# Swapping residues in an antibody against SlyA

This site on SlyA, a transcriptional regulator from Alphaproteobacteria, is mostly helical and crowded with charge. Acidic and basic side chains sit close together, with only a few nonpolar ones between them. An antibody that covers such a surface displaces water from those charges, and has to make up for it with polar partners and a close fit.

Target: MTDNPVLPDDLFLVNVEESEAQTLSFSRSTTVLLTFAANRFTRSAARLYQDEFGIGAMDWRMLVMLTREPGCNVAKASKTMGIDKAAVSRSLARLEKSGLACAESTASDERRKAWSLTGHGRDLHDRILDVALDRQRQMLQGFTPDEVEQFNGFLSRFLTNLDAVQDEDASGQNRR

Starting antibody Fv: VH: QVQLQESGAELVRPGASVKLSCKASGYTFTDYEMNWVKQRPGQGLEWIGNIIPRVEIINYNQKFKDKATLTVDKSSNTAYIQLSSPTSEDSAVYYCTRPGSRDEYWGQGTTLTVSA VL: DIQLTQSPALMSASPGEKVTMTCSASSSIYSVYWYQQKPRSSPKPWIYLTSKLASGVPARFSGSGSGTSYSLTISSMEAEDAATYYCQQYYRNLITFGGGTKLELK

Modelled complex:
Amino acid sequence: MTDNPVLPDDLFLVNVEESEAQTLSFSRSTTVLLTFAANRFTRSAARLYQDEFGIGAMDWRMLVMLTREPGCNVAKASKTMGIDKAAVSRSLARLEKSGLACAESTASDERRKAWSLTGHGRDLHDRILDVALDRQRQMLQGFTPDEVEQFNGFLSRFLTNLDAVQDEDASGQNRR
Amino acid sequence: QVQLQESGAELVRPGASVKLSCKASGYTFTDYEMNWVKQRPGQGLEWIGNIIPRVEIINYNQKFKDKATLTVDKSSNTAYIQLSSPTSEDSAVYYCTRPGSRDEYWGQGTTLTVSA
Amino acid sequence: DIQLTQSPALMSASPGEKVTMTCSASSSIYSVYWYQQKPRSSPKPWIYLTSKLASGVPARFSGSGSGTSYSLTISSMEAEDAATYYCQQYYRNLITFGGGTKLELK
Repeated sequence: MTDNPVLPDDLFLVNVEESEAQTLSFSRSTTVLLTFAANRFTRSAARLYQDEFGIGAMDWRMLVMLTREPGCNVAKASKTMGIDKAAVSRSLARLEKSGLACAESTASDERRKAWSLTGHGRDLHDRILDVALDRQRQMLQGFTPDEVEQFNGFLSRFLTNLDAVQDEDASGQNRR
Repeated sequence: QVQLQESGAELVRPGASVKLSCKASGYTFTDYEMNWVKQRPGQGLEWIGNIIPRVEIINYNQKFKDKATLTVDKSSNTAYIQLSSPTSEDSAVYYCTRPGSRDEYWGQGTTLTVSA
Repeated sequence: DIQLTQSPALMSASPGEKVTMTCSASSSIYSVYWYQQKPRSSPKPWIYLTSKLASGVPARFSGSGSGTSYSLTISSMEAEDAATYYCQQYYRNLITFGGGTKLELK
């Protein structure tokens, strides 16, 4: 028993040069639109952060992470952010060299260091956040609050479905 | 409570090097940058530079790079500005400031007078 | 280096009058900070991140702007607002101040 209708192919496909061949529509395929929007936004934001604040996009994400969870270690940050531990470690090292973050360790284990923002790092985070919020409002110009909530809900539902697809892939691949 | 206590007024002759201090309390000194700002009598504010005590990174306004030297003593939570070869143009009030988006703090200012 | 130009350098306003002063940047920036200074006192943080009021600042003050053009507005002048106002910007941890606008009570 399913409540979901079957989605027809022509929601997502386009015909190629009056042939019988078909491929993904750049304007109608949901996964293509999502990828295009994310890539365009990410590149634009990274350029802004570097040009105006001298900080890369990964390092901005790390400032956000340390604001959310002061005292986290590399493993926790990697899990929460969904990026590998080496990338997390490199970002934290850059922030430390710039005086934006600092670590407290209990001994010799680098992975157990507790990382937090300095006051300098919190100040930079706040300045970038103001710009980031303004840009979000500009991209959502013309949306009502209800439309924003619906859009976010659709994205969340898409991500939930993606998780289920990934779980199926993992069990079928017999993860080691 | 955050406090920035600057050293007392100074009267110096031209060419006599001078070092002004700013003692911080009420917060973790190494967590924030310290700025120095100059204000000549009846004139506006000029940023001299900053120092990030944790990593001792220093940024200078290019105008002051050959005039001012910024240092810190982390054990005493004190920031310093040293002025080389002072002239009458260096007569001013010198402020230390600790920035923060929501809670920025300024010292009371140190008046430096350079006179013959 | 970014230069900030404040206009006018000197202005007067009567009680109740709307006051607007400007801060122009030599190239595009994302935010400015405003400071109020009265004679024989250190500057006081007044507006941060372009539009946010510092603690204790009366609601009659507001800040706005983007790009190269920013302003501080007092909706209804009061005697205590007579002071010199400075704009400031951060750019890659370098700081620049404007020349100031002196506001006098008429």

All structures here are models, and every verdict on binding is a prediction drawn from a modeled interface, with nothing measured. Residues are numbered sequentially along each chain, without an antibody numbering scheme.

At the start, the heavy chain covers target Gly99, Cys102 and the stretch from Thr118 to Asp123. The light chain meets target Leu48, Glu52, Arg127, Asp130 and Val131. Each candidate is compared with the baseline, the best design so far, which begins as the starting antibody.

## Light Ser31 to Asn

Light Ser31, in CDR-L1, has no lasting contact with the target. The predicted effect of swapping it for Asn is strongly negative. The candidate has no reliable binding geometry, and no lost contact explains why. The larger amide may be hard to accommodate in this loop.

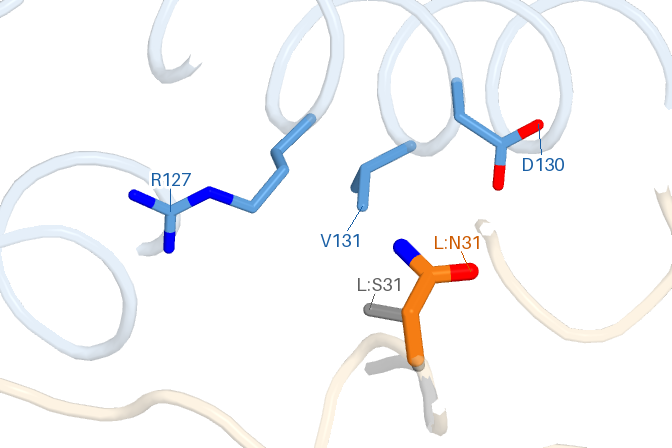
Light Ser31 to Asn, overlaid on the baseline pose near target Arg127, Asp130 and Val131, with the old side chain gray, the new one orange and target residues blue. These views use one predicted model apiece and draw its polar contacts as dashes; the text counts only contacts that most of the models share.

## Heavy Val55 to Trp, light Tyr90 to Ile and light Arg92 to Val

Heavy Val55, in CDR-H2, rests against target Gly99. In CDR-L3, light Tyr90 lies against target Arg127, and light Arg92 skims the target from Gln50 to Gly54. The calculation heavily disfavors this combination and cannot place it with confidence. Trp adds considerable bulk while the light chain loses a ring and a charge, so there are several possible causes.

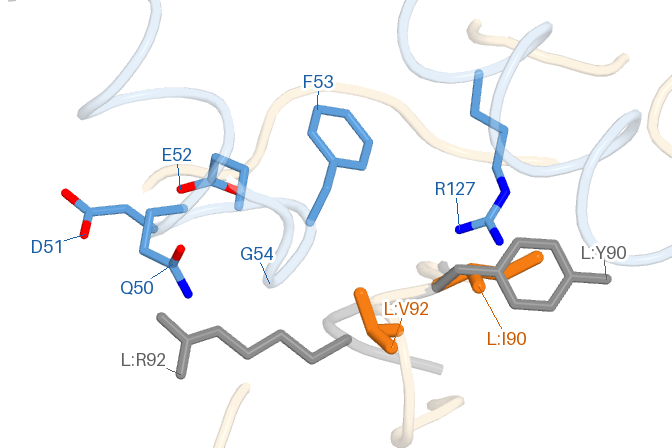
Light Arg92 to Val and light Tyr90 to Ile, overlaid on the baseline pose beside target Gln50 to Gly54 and Arg127.

## Heavy Asp31 to Thr

Heavy Asp31, in CDR-H1, contacts target Thr118, and its backbone hydrogen-bonds to the backbone of target Gly119 and His120. Thr here has a large negative predicted effect, and the docking becomes uncertain. Thr could in principle make the same backbone bonds, so its branched shape or the missing charge may disturb how the loop presents them.

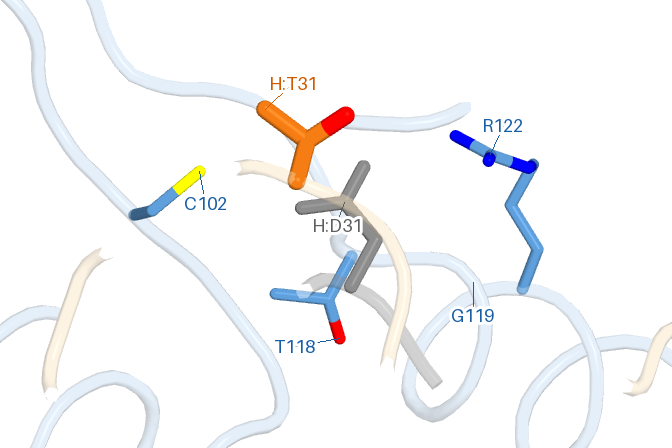
Heavy Asp31 to Thr, with target Cys102, Thr118, Gly119 and Arg122.

## Light Arg92 to Lys

Light Arg92 only grazes the target segment that includes acidic Asp51 and Glu52. Lys keeps the positive charge, yet it is disfavored by the calculation and yields no dependable pose. Charge alone appears insufficient, perhaps because Lys lacks the broad, flat hydrogen-bonding group of Arg.

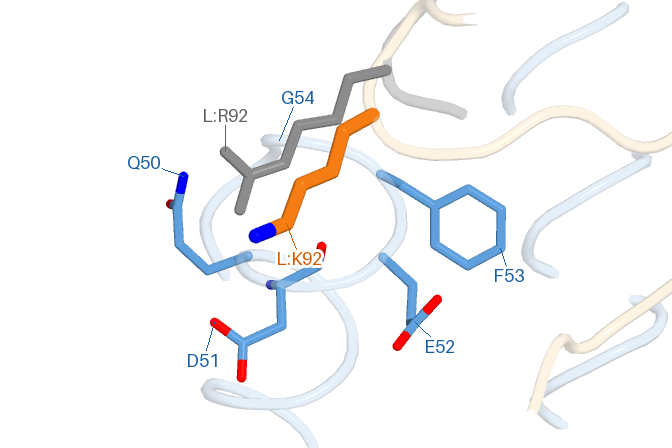
Light Arg92 to Lys, beside target Gln50 to Gly54.

## Heavy Arg54 to Thr

Heavy Arg54, in CDR-H2, lies against target Cys102 and Thr118. With Thr the predicted effect is negative, and the model does not settle on an arrangement. Arg makes no salt bridge here, so its value may lie in a reach that the much shorter Thr cannot match.

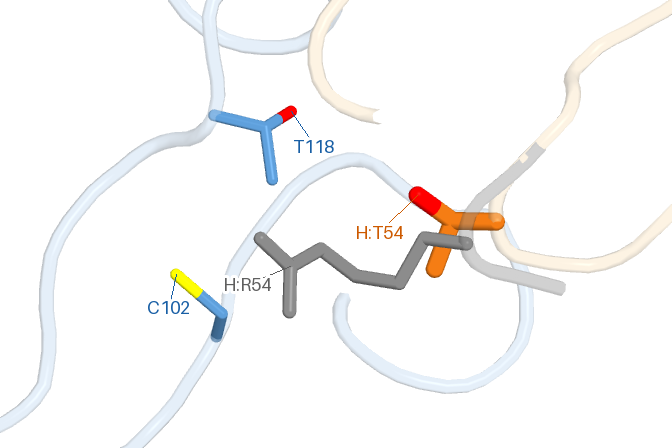
Heavy Arg54 to Thr, with target Cys102 and Thr118.

## Heavy Val55 to Leu, heavy Gly100 to Leu and light Tyr30 to Phe

Heavy Val55 sits on target Gly99, and heavy Gly100, in CDR-H3, just brushes target Asp123. Light Tyr30, in CDR-L1, contacts target Leu48, Glu52 and Val131. Together the swaps are strongly disfavored, leaving no trustworthy complex to inspect. Replacing Gly could restrict the loop or crowd the target's Asp, but the three swaps cannot be separated.

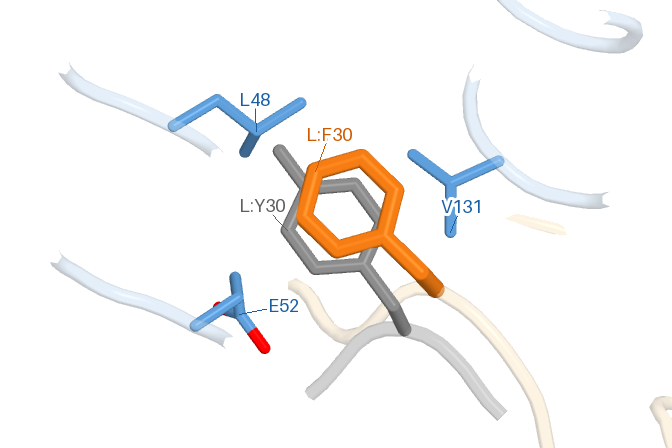
Light Tyr30 to Phe, with target Leu48, Glu52 and Val131.

## Heavy Ile57 to Phe

Heavy Ile57, in CDR-H2, makes glancing contact with target Lys97 and Ser98. The predicted effect of Phe is sharply negative, with no well-defined pose. A rigid ring may fit poorly at this polar edge, though such faint contacts do not account for the size of the drop.

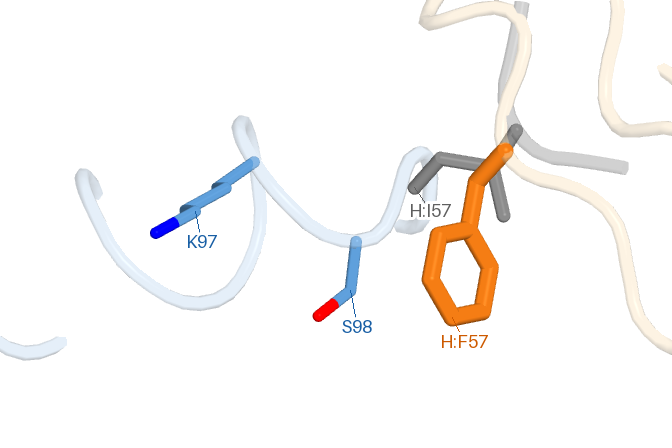
Heavy Ile57 to Phe, near target Lys97 and Ser98.

## Heavy Ser101 to Phe, light Tyr30 to Ser and light Arg92 to Asn

Heavy Ser101, in CDR-H3, hydrogen-bonds to target Asp123 through both backbone and side chain. Light Tyr30 covers target Leu48, Glu52 and Val131, while light Arg92 skirts Gln50 to Gly54. The predicted effect is about neutral, so the baseline stays.

Heavy Phe101 keeps the backbone bond and leans on target Asp126 and Arg127. Light Ser30 hydrogen-bonds to target Glu52 and still touches Val131, and light Asn92 forms a backbone-to-backbone bond with Glu52. Elsewhere, light Tyr91 gains contact with target Asp51, while heavy Tyr32 loses its hydrogen bond to target Arg122. The gains and losses seem to cancel.

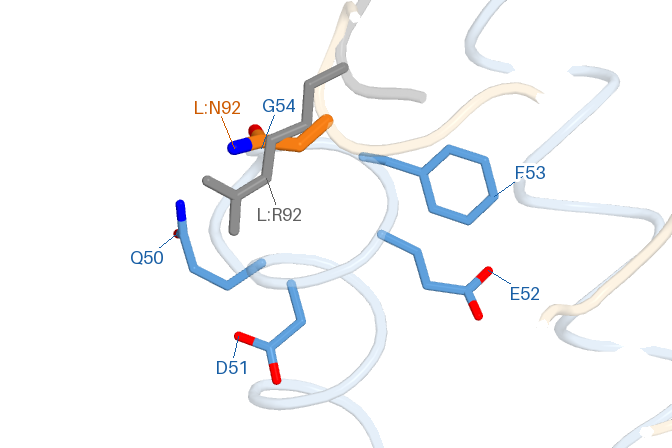
Light Arg92 to Asn, beside target Gln50 to Gly54.

## Light Ile29 to Thr

Light Ile29, in CDR-L1, has only marginal contact with target Glu52. The calculation disfavors Thr and leaves the antibody's placement in doubt. Little direct contact is at stake, so Ile may matter as nonpolar support for its own loop.

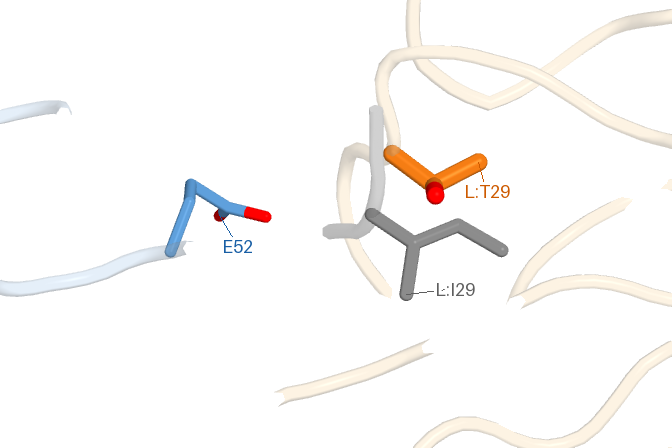
Light Ile29 to Thr, near target Glu52.

## Heavy Ser101 to Thr, light Ser28 to Glu and light Tyr90 to Ile

Heavy Ser101 bonds to target Asp123, light Ser28 in CDR-L1 lightly touches target Glu52, and light Tyr90 rests on target Arg127. This set has a strongly negative predicted effect and no convincing pose. The new Glu could repel target Glu52. Light Ile90 has also now appeared in two disfavored combinations, but neither isolates it.

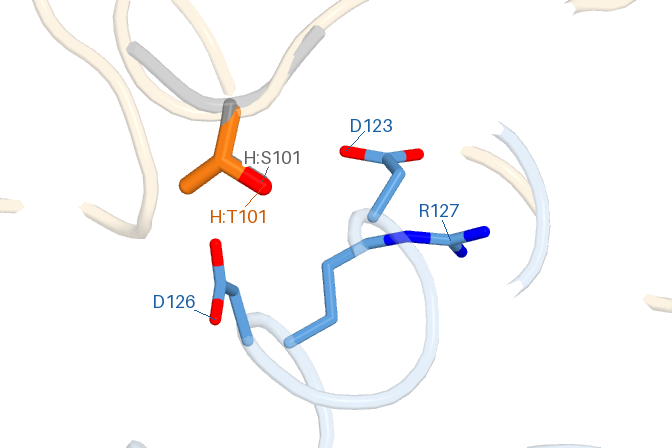
Heavy Ser101 to Thr, overlaid on the baseline pose with target Asp123, Asp126 and Arg127.

## Light Arg92 to Pro

Light Arg92 sits loosely alongside target Gln50 to Gly54. Pro is heavily disfavored by the calculation, and the pose becomes unreliable. Besides removing the long basic side chain, Pro constrains the backbone and lacks an amide hydrogen, any of which could upset CDR-L3.

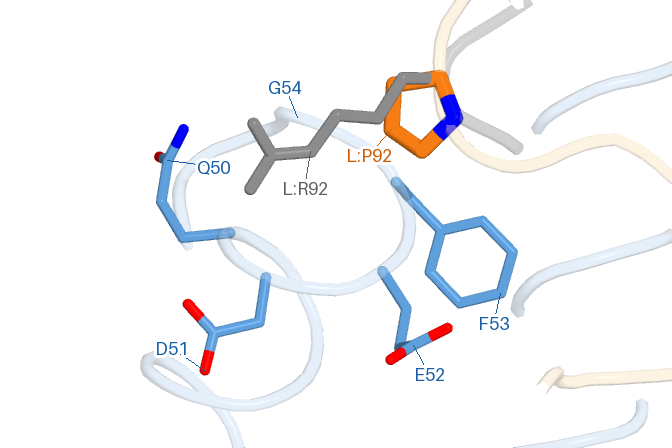
Light Arg92 to Pro, overlaid on the baseline pose beside target Gln50 to Gly54.

## Light Tyr30 to Arg

The ring of light Tyr30 lies against target Leu48, Glu52 and Val131. Swapping it for Arg leaves the prediction essentially unchanged, and the baseline keeps Tyr. Arg forms salt bridges with target Glu52 and Asp134 and retains contact with Val131, but no longer meets Leu48. Exposed salt bridges compete with water, so these may only just replace what the ring supplied.

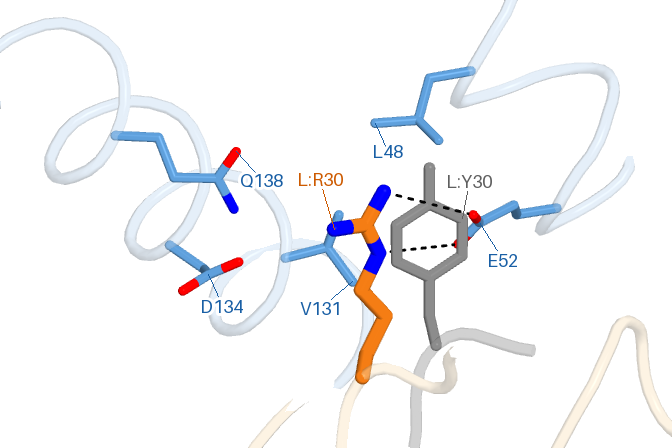
Light Tyr30 to Arg, with target Leu48, Glu52, Val131, Asp134 and Gln138.

## Light Arg92 to Asn

Here light Arg92, with its faint contact along target Gln50 to Gly54, becomes Asn with no accompanying swaps. The predicted effect is large and negative, and no credible pose emerges. Asn was tolerated alongside heavy Phe101 and light Ser30, which suggests that one or both of those compensated for losing Arg.

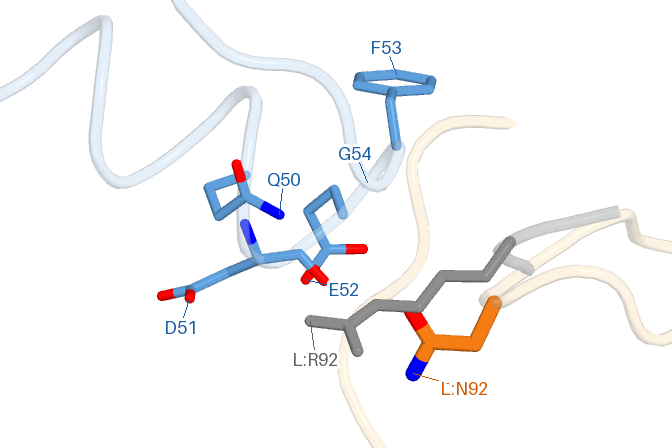
Light Arg92 to Asn, overlaid on the baseline pose beside target Gln50 to Gly54.

## Heavy Tyr32 to Asp, light Tyr91 to Asn and light Arg92 to Gly

Heavy Tyr32, in CDR-H1, lies on target Gly119 and hydrogen-bonds to Arg122. Light Tyr91, in CDR-L3, contacts target Glu52, and light Arg92 grazes the same segment. The calculation strongly disfavors the trio and finds no secure placement. Shrinking three large side chains probably costs surface on both chains, though each one's share is unknown.

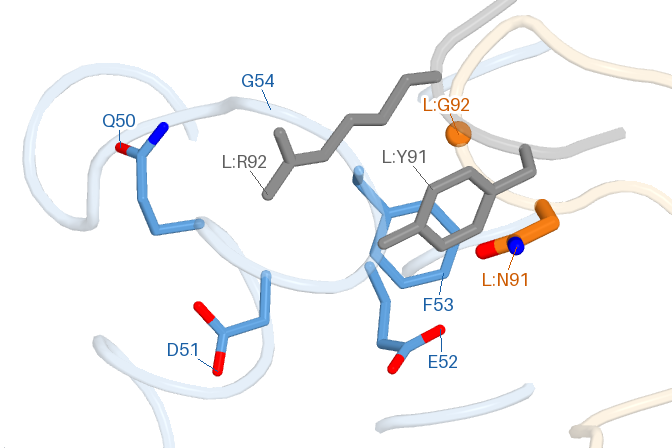
Light Arg92 to Gly and light Tyr91 to Asn, beside target Gln50 to Gly54.

## Heavy Glu33 to Ile

Heavy Glu33, in CDR-H1, hydrogen-bonds to target His120. The predicted effect of Ile is strongly positive, and this candidate becomes the baseline.

Ile gives up the hydrogen bond and only brushes His120, while light Arg92 gains a backbone hydrogen bond to target Arg127. A plausible reading is that stripping water from the Glu carboxylate cost more than its bond returned. Ile avoids that cost and offers the His ring a nonpolar neighbor.

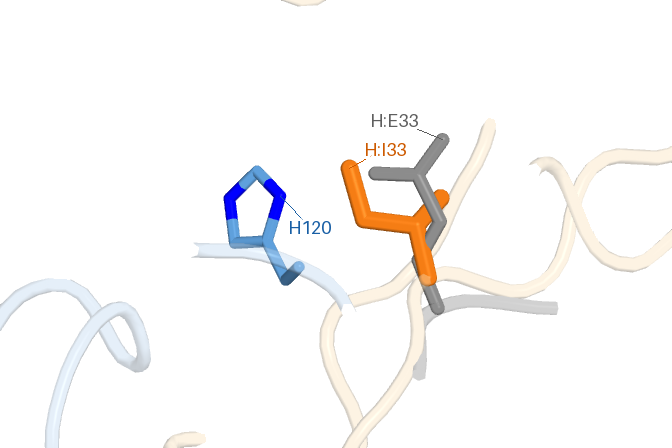
Heavy Glu33 to Ile, with target His120.

## Heavy Pro99 to Gly, light Tyr90 to Arg and light Ile95 to Leu

These swaps are made with heavy Ile33 in place. Heavy Pro99, in CDR-H3, skims target Asp123. In CDR-L3, light Tyr90 lies against target Arg127, and light Ile95 has no consistent target contact. The combination is favored by the calculation, and all three swaps join the baseline.

Neither heavy Gly99 nor light Leu95 keeps up any contact with the target, and light Arg90 only grazes target Asp123 and Arg127. Heavy Ser101 trades a hydrogen bond to target Asp126 for one to Asp123. The gain may come from the loops settling differently, but the contacts do not clearly explain it, and no single swap can take the credit.

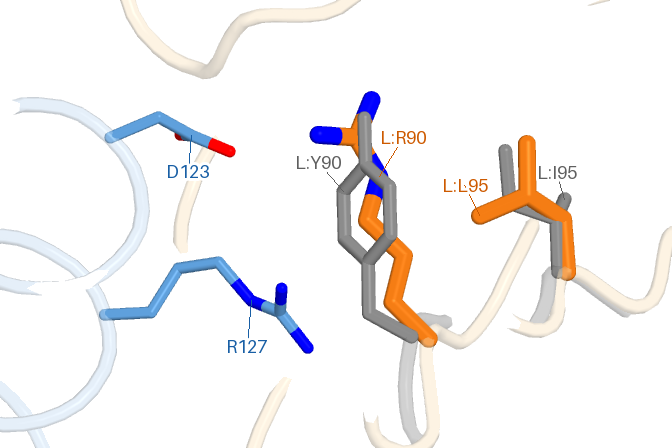
Light Tyr90 to Arg and light Ile95 to Leu, with target Asp123 and Arg127.

## The resulting design

The best design overall carries heavy Glu33 to Ile, heavy Pro99 to Gly, light Tyr90 to Arg and light Ile95 to Leu. The calculation strongly favors it over the start, although its modeled interface is only moderately confident.

Final antibody Fv: VH: QVQLQESGAELVRPGASVKLSCKASGYTFTDYIMNWVKQRPGQGLEWIGNIIPRVEIINYNQKFKDKATLTVDKSSNTAYIQLSSPTSEDSAVYYCTRGGSRDEYWGQGTTLTVSA VL: DIQLTQSPALMSASPGEKVTMTCSASSSIYSVYWYQQKPRSSPKPWIYLTSKLASGVPARFSGSGSGTSYSLTISSMEAEDAATYYCQQRYRNLLTFGGGTKLELK

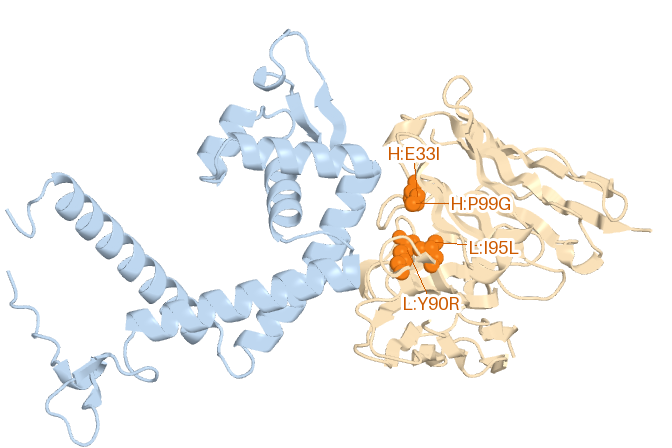
The whole final complex, with the target pale blue, the antibody pale orange and the side chains that differ from the start as orange spheres.

## What this target wants from a binder

On the heavy chain, the predictions favor nonpolar side chains against target His120, which Ile33 and Ile52 both contact in the final model. Around them, Asp31 pairs its backbone with target Gly119 and His120, Tyr32 bonds to target Arg122, and Ser101 offers its backbone and hydroxyl to target Asp123. Long Arg54 reaches target Cys102 and Thr118, and compact Val55 sits on target Gly99.

On the light chain, the predictions favor keeping Arg92. In the final model it hydrogen-bonds to the backbone of target Gln50, Asp51 and Glu52, lies against Phe53 and Gly54, and has a backbone hydrogen bond with Arg127. Light Tyr91 adds a ring against target Glu52 and a bond to the Asp51 backbone, while light Leu49 contacts target Arg127 and Asp130. Light position 30 is more forgiving, with Tyr and Arg faring about equally beside target Glu52 and Val131.

The calculation disfavors Glu relative to Ile at heavy 33, Thr at heavy 31 or 54, and Lys, Pro or Asn as lone swaps at light 92. It also argues against assuming that a residue with little target contact is free to change, since Phe at heavy 57, Thr at light 29 and Asn at light 31 each worsen predicted binding.